A methionine in a loop just beyond a helix sits at the center of this site on a bacterial stress-response A/B barrel domain-containing protein. On one side of it lies a helical surface, and on the other a strand of mixed acidic and hydrophobic residues. The binder is a nanobody. All structures and effects on binding described here are computed, and none is measured.

Target sequence: MIRHTVAFRLKHEVGSAEETSFLADALVLAKIPSVRNFEQLRQTSPKNDFTVGFSMEFDDQAGYDTYNLHPLHVAFVRDRWMPEVADFLEIDYTRL

Starting nanobody: AVQLQASGGGFVQPGGSLRLSCAASGFSFRIIFEGWFRQAPGKEREFVSAISTIDGEAYYADSVKGRFTISRDNSKNTVYLQMNSLRAEDTATYYCAAIAQSGDSGSRSRYYWGQGTQVTVSS

Folding the sequences together gives this model.
């Protein structure tokens, strides 16, 4: 099992219509067959300037690779992520 | 070492054209996305255009739609930005960026940034 997480900050204000639209469109990522337990999260720590997080799981590396190359993921990154995300940090985990 | 080298900037009159190039080297794994960003003095970095290496589809900021075209030569691992009908507000340092498939040197899924190339549109 691989847990894929990303913390990020949008160019949009927290709570804006633009943030809401971005998060609604991001739900297409949960439709990708290899994606398990997709969650959209509010980042609340005062120790960083990210505002949003995504978390999802893959059974294995093959599922992760399929996600990375999936048409829905490719379109989302090109059309929404790159234009609208100001900064991000990806952290992936496996169980100890 | 992973490098992105941007070139093709210069001085041009309003209405003119320039073609930027960004050559990628040192990547041991597949680049999935490439794009162009720009930054004018005193302003925040601004998205210009992106292309996927998987399907070749492009996306453009509203301010450049119809004037700029992003394209890619997979055999040279190079992305281009054709800039037509240039305006004074297009004056900026242009940066190319890449997002690569997970691997040894790119596993953080952060942008890899090139050196900027200056574009100045002035009469």
């Amino acid at each position: 099992m691989i847990r894929h997480t990303v913390a990020f900050r949008l160019k949009h204000e927290v709570g804006s219509a633009e943030e809401t639209s971005f998060l609604a469109d991001a739900l297409v990522l949960a439709k990708i067959p290899s994606v398990r337990n997709f969650e959209q999260l509010r980042q609340t720590s005062p120790k960083n300037d990210f505002t949003v997080g995504f978390s999802m799981e893959f059974d294995d590396q093959a599922g992760y690779d399929t996600y990375n190359l999936h048409p829905l993921h490719v379109a989302f990154v090109r059309d929404r992520w790159m234009p609208e995300v100001a900064d991000f940090l990806e952290i992936d985990y496996t169980r100890l | 070492a992973v490098q992105l080298q941007a070139s093709g900037g210069g001085f041009v009159q309003p209405g003119g054209s320039l073609r930027l190039s960004c050559a990628a080297s040192g990547f041991s794994f597949r680049i999935i996305f490439e794009g162009w960003f720009r930054q004018a003095p005193g302003k925040e970095r601004e998205f210009v255009s992106a292309i996927s290496t998987i399907d070749g589809e492009a996306y453009y900021a509203d301010s450049v739609k119809g004037r700029f075209t992003i394209s890619r030569d997979n055999s040279k691992n190079t992305v281009y930005l054709q800039m037509n009908s240039l305006r004074a507000e297009d004056t900026a340092t242009y940066y190319c960026a890449a997002i690569a498939q997970s691997g040894d040197s790119g596993s953080r899924s952060r942008y890899y940034w090139g050196q900027g190339t200056q574009v100045t549109v002035s009469s």

Residues are numbered sequentially along each chain. The methionine is the target's M82, surrounded at the start by the binder's F33, F47, A50, I99 and Y111. The binder's CDR2 loop meets the helical surface, where its D55 forms a salt bridge with target R78, while CDR3 meets the strand.

Round 1 combines I32→V in CDR1 with R110→L and Y111→T in CDR3. I32 has no steady contact, R110 pairs with target D87, and Y111 rests on target M82 and F88. The variant ranks far lower than the start and cannot be placed reliably on the target. Losing a salt bridge and an aromatic ring together is a plausible cause, though their effects cannot be separated.

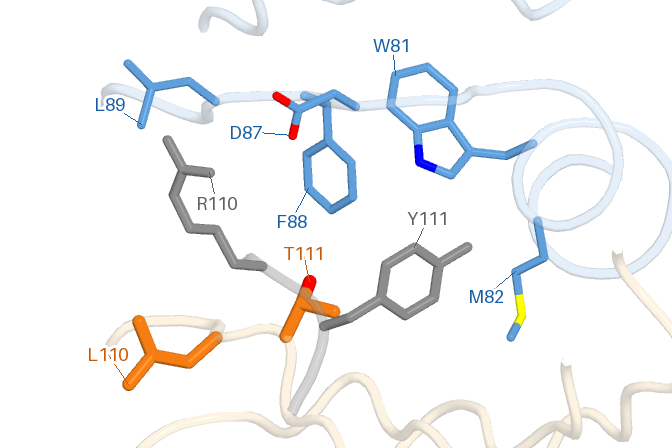
Y111→T and R110→L laid onto the earlier pose near target M82, D87 and F88, with old side chains gray, new ones orange and target residues blue. Only one of the repeated predictions is pictured each time, with dashes for its possible hydrogen bonds; the text follows the consensus of the predictions, so the two can differ.

Round 2 tries S52→Y in CDR2 and S109→R in CDR3. S52 grazes target V74 and R78, and S109 hydrogen-bonds to target E90. Predicted affinity is far lower, and no dependable pose emerges. Arginine might seem a natural partner for glutamate, but one or both positions may lack room for a large side chain.

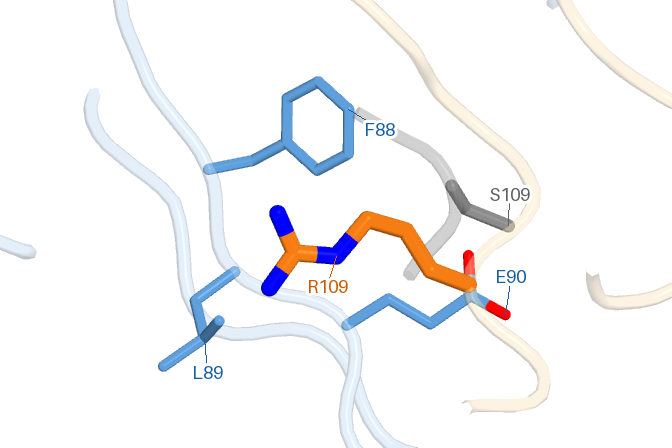
S109→R beside target F88, L89 and E90.

In round 3, Y111→F removes the hydroxyl from the ring lying against target M82 and F88. This is predicted to improve binding, and the variant becomes the running best. F111 contacts target V85 and F88, while the binder's framework residue F37 now reaches M82. The less polar ring probably settles differently into this hydrophobic patch.

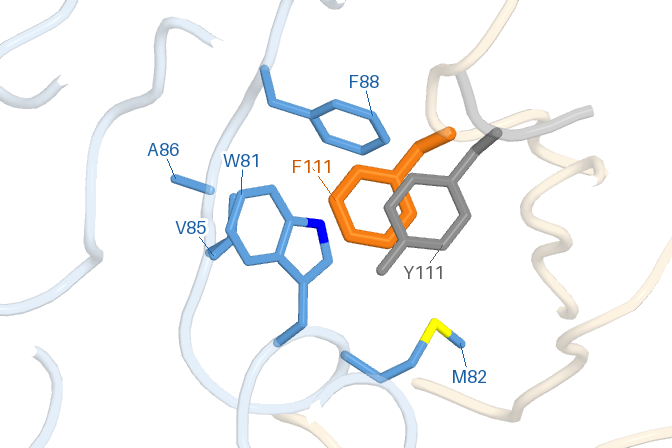
Y111→F among target M82, V85 and F88.

Round 4 pairs G35→V in CDR1 with S102→Y in CDR3. G35 only brushes target M82, whereas S102 touches target Y64, makes a backbone hydrogen bond to N68 and also bonds to E90. The result is expected to be a much weaker binder. With no reliable pose to inspect, crowding at either small residue is only a reasonable guess.

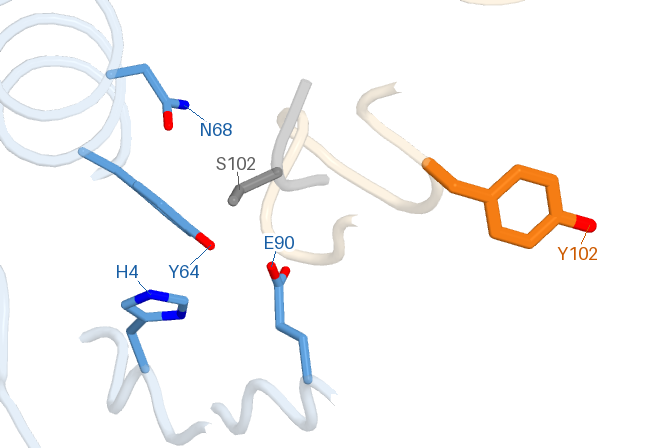
S102→Y laid onto the earlier pose, near target Y64, N68 and E90.

Round 5 alters all three loops with E34→I, A50→E and Q101→L. E34 lies at the fringe of target M82, A50 sits against it, and Q101 contacts target N68. The predicted effect is strongly negative. In a shifted pose, L101 reaches target N68, H73, V74 and V77, but binder F33 loses both valines, and binder positions 34, 37 and 50 leave M82. A charge beside the methionine may be to blame, or the leucine may displace F33. New hydrogen bonds to target E90 and D92 evidently do not compensate.

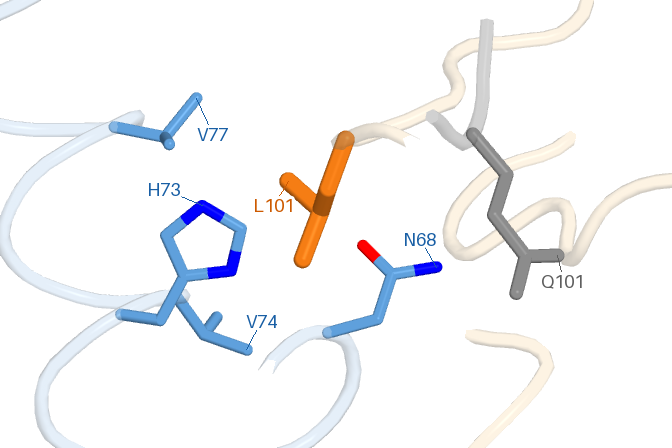
Q101→L with target N68, H73, V74 and V77.

Round 6 makes three CDR3 mutations: S107→Y, S109→G and F111→Y. S107 has no stable partner, S109 bonds to target E90, and F111 lies on target V85 and F88. The combination ranks higher, and all three are carried forward. G109 forms a backbone-to-backbone hydrogen bond with E90, Y107 skims F88 and E90, and Y111 keeps F88. Glycine may let the loop approach the strand more closely, but no mutation is isolated, so the return to tyrosine need not be helpful in itself.

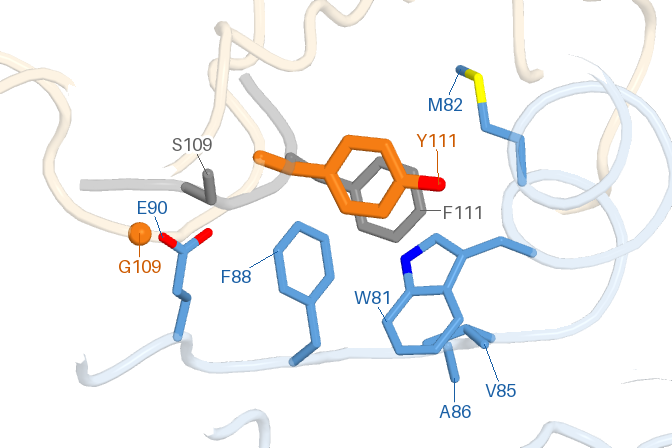
F111→Y and S109→G near target M82, V85, F88 and E90.

Round 7 introduces F33→M and Y107→L. In CDR1, F33 spans target V74, V77, R78 and M82, while Y107 only skims the strand. The pair is predicted to impair binding severely. M33 reaches the same four residues, L107 has no lasting contact, and binder S102 loses its bond to target N68, although binder R110 and Y111 regain D87 and M82, respectively. A flexible chain may fill this surface less well than a flat ring, even with the same neighbors.

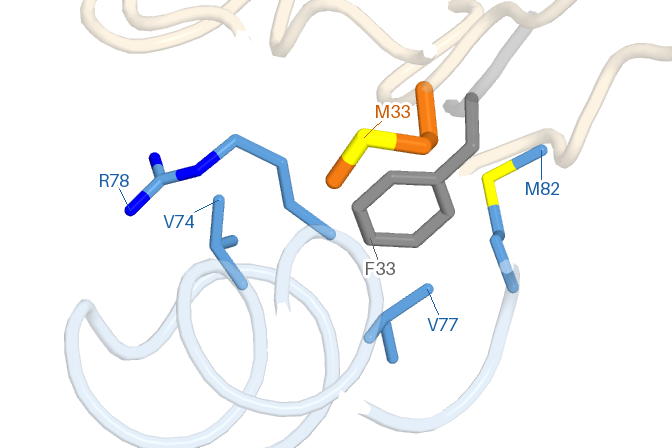
F33→M against target V74, V77, R78 and M82.

Round 8 combines F29→P, at a CDR1 position without steady contact, and Q101→V, at a residue touching target N68. The variant ranks far below the running best. P29 stays off the target and V101 still touches N68, but binder S102 loses its backbone bond to that residue. Valine, branched close to the main chain, may distort this part of CDR3.

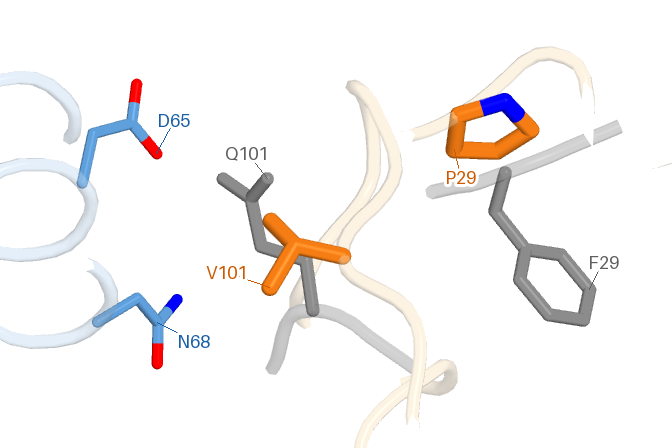
Q101→V and F29→P, with target D65 and N68.

Round 9 tests S102→G alone, removing the serine that engages target Y64, N68 and E90. Predicted affinity is lower. Glycine holds none of those contacts, presumably because the hydroxyl is gone and the backbone is looser.

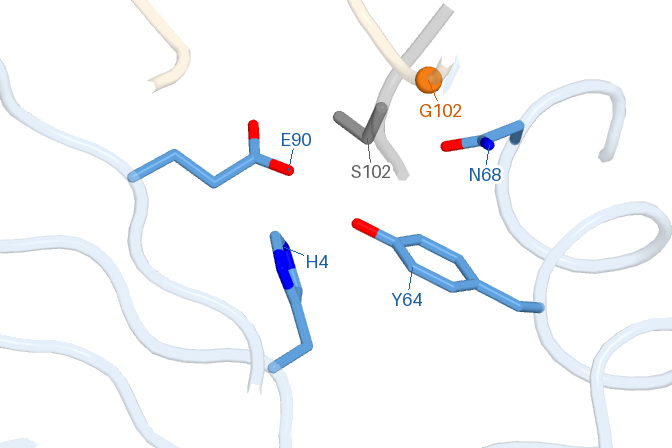
S102→G near target Y64, N68 and E90.

Round 10 brings Y59→R, I99→W and G109→D. In CDR2, Y59 covers target R78, D79 and P83; in CDR3, I99 touches target M82 and F88, and G109 bonds to the backbone of E90. This design is expected to be a far weaker binder. The pose moves, W99 meets target V77, W81 and F88 but not M82, and R59 and D109 keep only glancing contacts. Each new charge faces a like charge, target R78 or E90, so repulsion may add to the strain of fitting tryptophan.

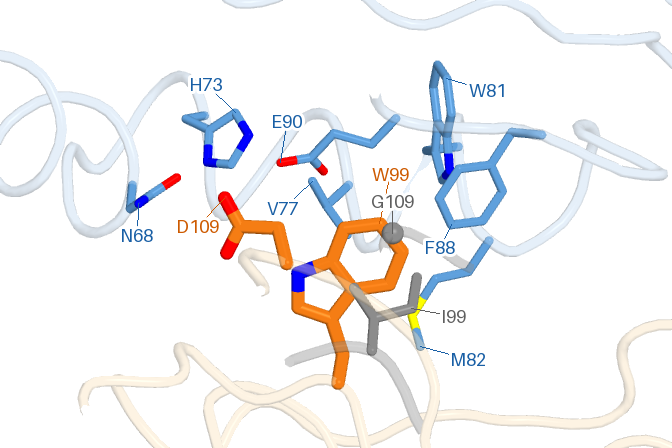
I99→W and G109→D among target V77, W81, M82, F88 and E90.

In round 11, I32→V and G35→L change CDR1 residues that lightly touch target L69 and M82, respectively. The predicted effect is large and negative. Neither new residue holds a contact, and as the binder shifts, its F33 leaves target V74 and V77 and its I54 leaves L69. Together with round 4, this suggests that position 35 has little room, though neither round tests it alone.

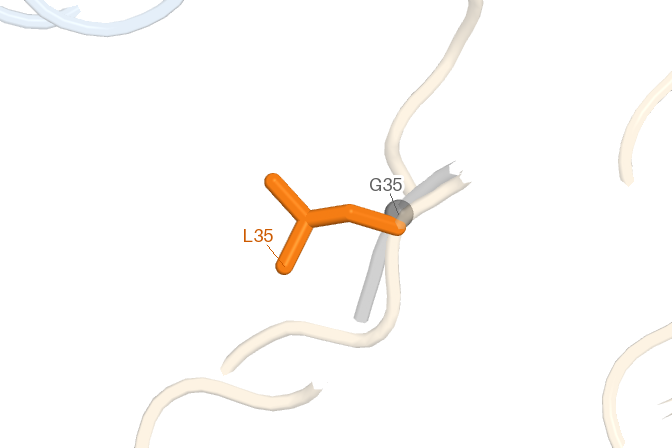
G35→L, with the old binder laid onto the new pose.

Round 12 joins F29→P with I32→L. F29 has no steady partner, and I32 just reaches target L69. Predicted affinity is higher, and both mutations enter the running best. L32 now packs against L69, while P29 remains out of contact. Leucine branches farther from the backbone and may fit this spot better, although proline could also help by shaping the loop. Its acceptance here points to Q101→V as the likelier liability in round 8.

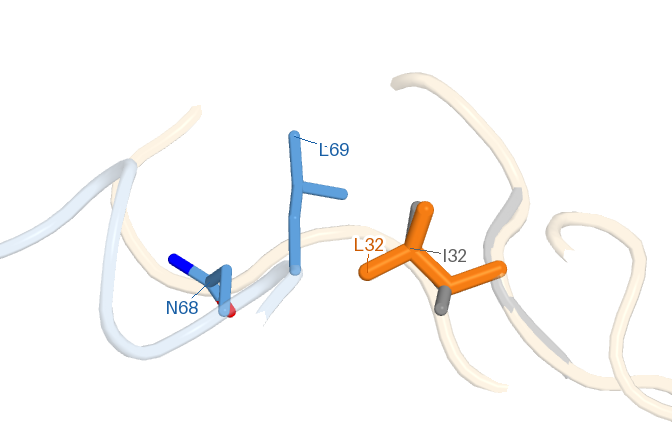
I32→L beside target N68 and L69.

Round 13 uses Y107→A to remove a ring that by now leans on target E90. The ranking is essentially unchanged, and the running best keeps tyrosine. Alanine makes no steady contact, but binder G103 gains a backbone hydrogen bond to E90. Either the ring contributes little or the new bond offsets its loss.

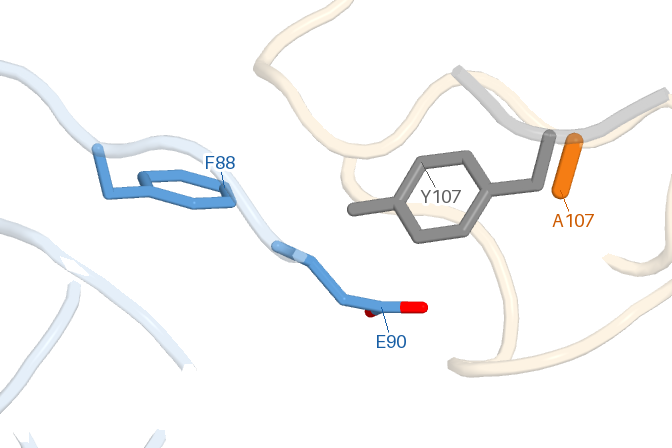
Y107→A near target F88 and E90.

Round 14 couples R30→W in CDR1 with S102→M. R30 grazes target L69, and S102 engages target Y64, N68 and E90. The variant ranks much lower. Neither replacement settles on the target, and binder L32, G109 and R110 lose their contacts with L69, E90 and L89, respectively. Binder R108 now reaches target Y64, suggesting that CDR3 rearranges, perhaps because methionine cannot fit where serine does.

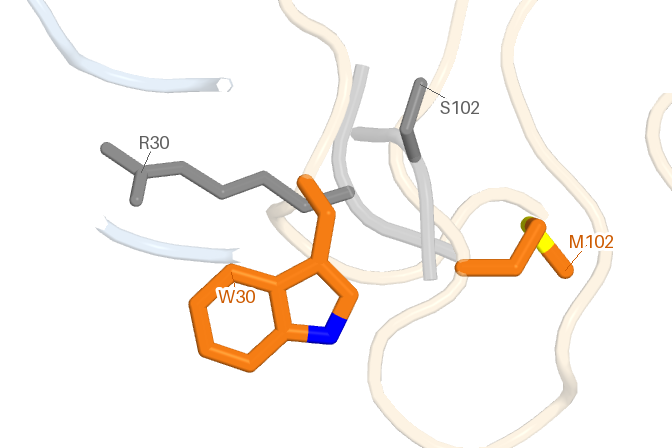
S102→M and R30→W, with the old binder laid onto the new pose.

Round 15 isolates R110→L, at an arginine that in the running best lies against target L89. The mutation is predicted to impair binding greatly. L110 merely brushes target F88, and binder L32, Q101 and S102 lose their packing against L69, N68 and Y64, respectively. Leucine would seem to suit a hydrophobic neighbor, but arginine's reach or its charge near target D87 may help seat the whole loop.

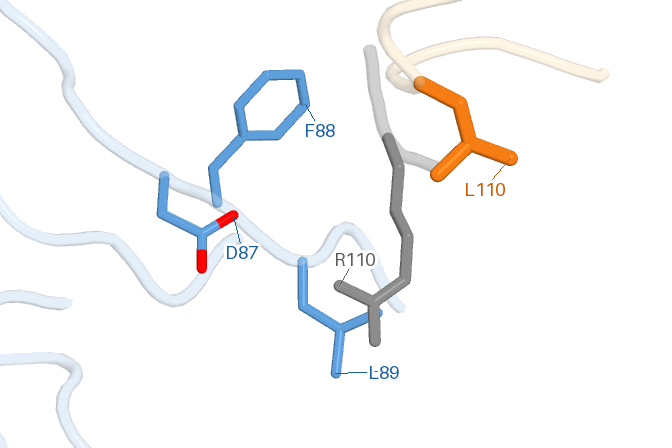
R110→L beside target D87, F88 and L89.

Round 16 applies S102→G to the running best, now carrying P29 and L32, where the serine still meets target Y64, N68 and E90. Predicted affinity is about the same, and serine is retained. Glycine again gives up those contacts, while binder I54 gains target V74 and binder L32 loses L69. The contacts do not clearly explain the difference from round 9, but the serine's value appears to depend on the surrounding sequence.

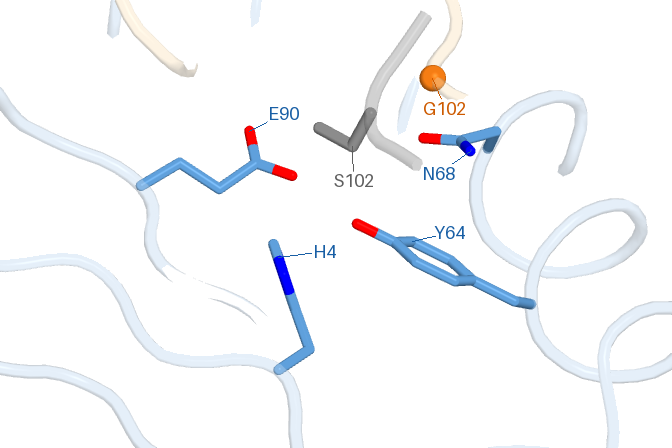
S102→G with target H4, Y64, N68 and E90.

The best design overall is that of round 12, which differs from the start by F29→P, I32→L, S107→Y and S109→G. It ranks far higher than the start, and its interface is predicted with confidence.

Final nanobody: AVQLQASGGGFVQPGGSLRLSCAASGFSPRILFEGWFRQAPGKEREFVSAISTIDGEAYYADSVKGRFTISRDNSKNTVYLQMNSLRAEDTATYYCAAIAQSGDSGYRGRYYWGQGTQVTVSS

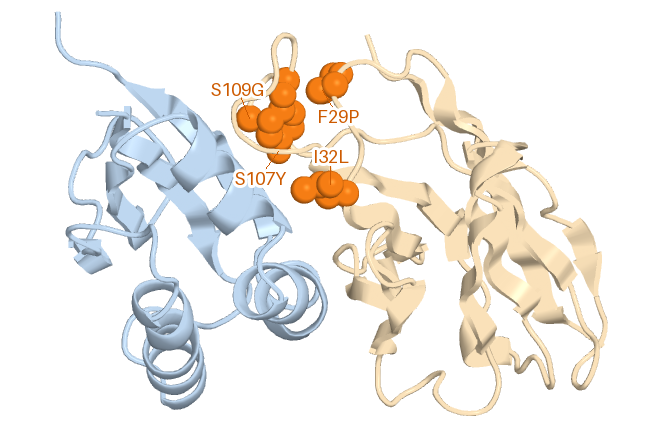
The final complex, with the target pale blue, the binder pale orange and side chains that differ from the start as orange spheres.

Against this target, the predictions favor a hydrophobic enclosure for M82, built from binder F33, F37, F47, A50 and I99. On the helical side, they favor a phenyl ring at binder position 33 over target V74 and V77, and leucine at 32 beside I54 on target L69. Target R78 is met by binder D55, E57 and Y59, although the two acids are never varied. Along the strand, the preferred binder has glycine at 109 for backbone pairing with target E90, arginine at 110 against L89, and an aromatic ring at 111 on F88, with phenylalanine ahead in the only direct comparison. Binder position 102 is best kept small and 101 left as glutamine, while 107 accepts tyrosine or alanine.

The clearest change to avoid is leucine in place of binder R110. With less certainty, because the mutations come in groups, the predictions also disfavor bulk at binder positions 35, 52, 99 and 102, charged replacements at 50, 59 and 109, and new contacts gained at the cost of pulling F33 off the target's helix.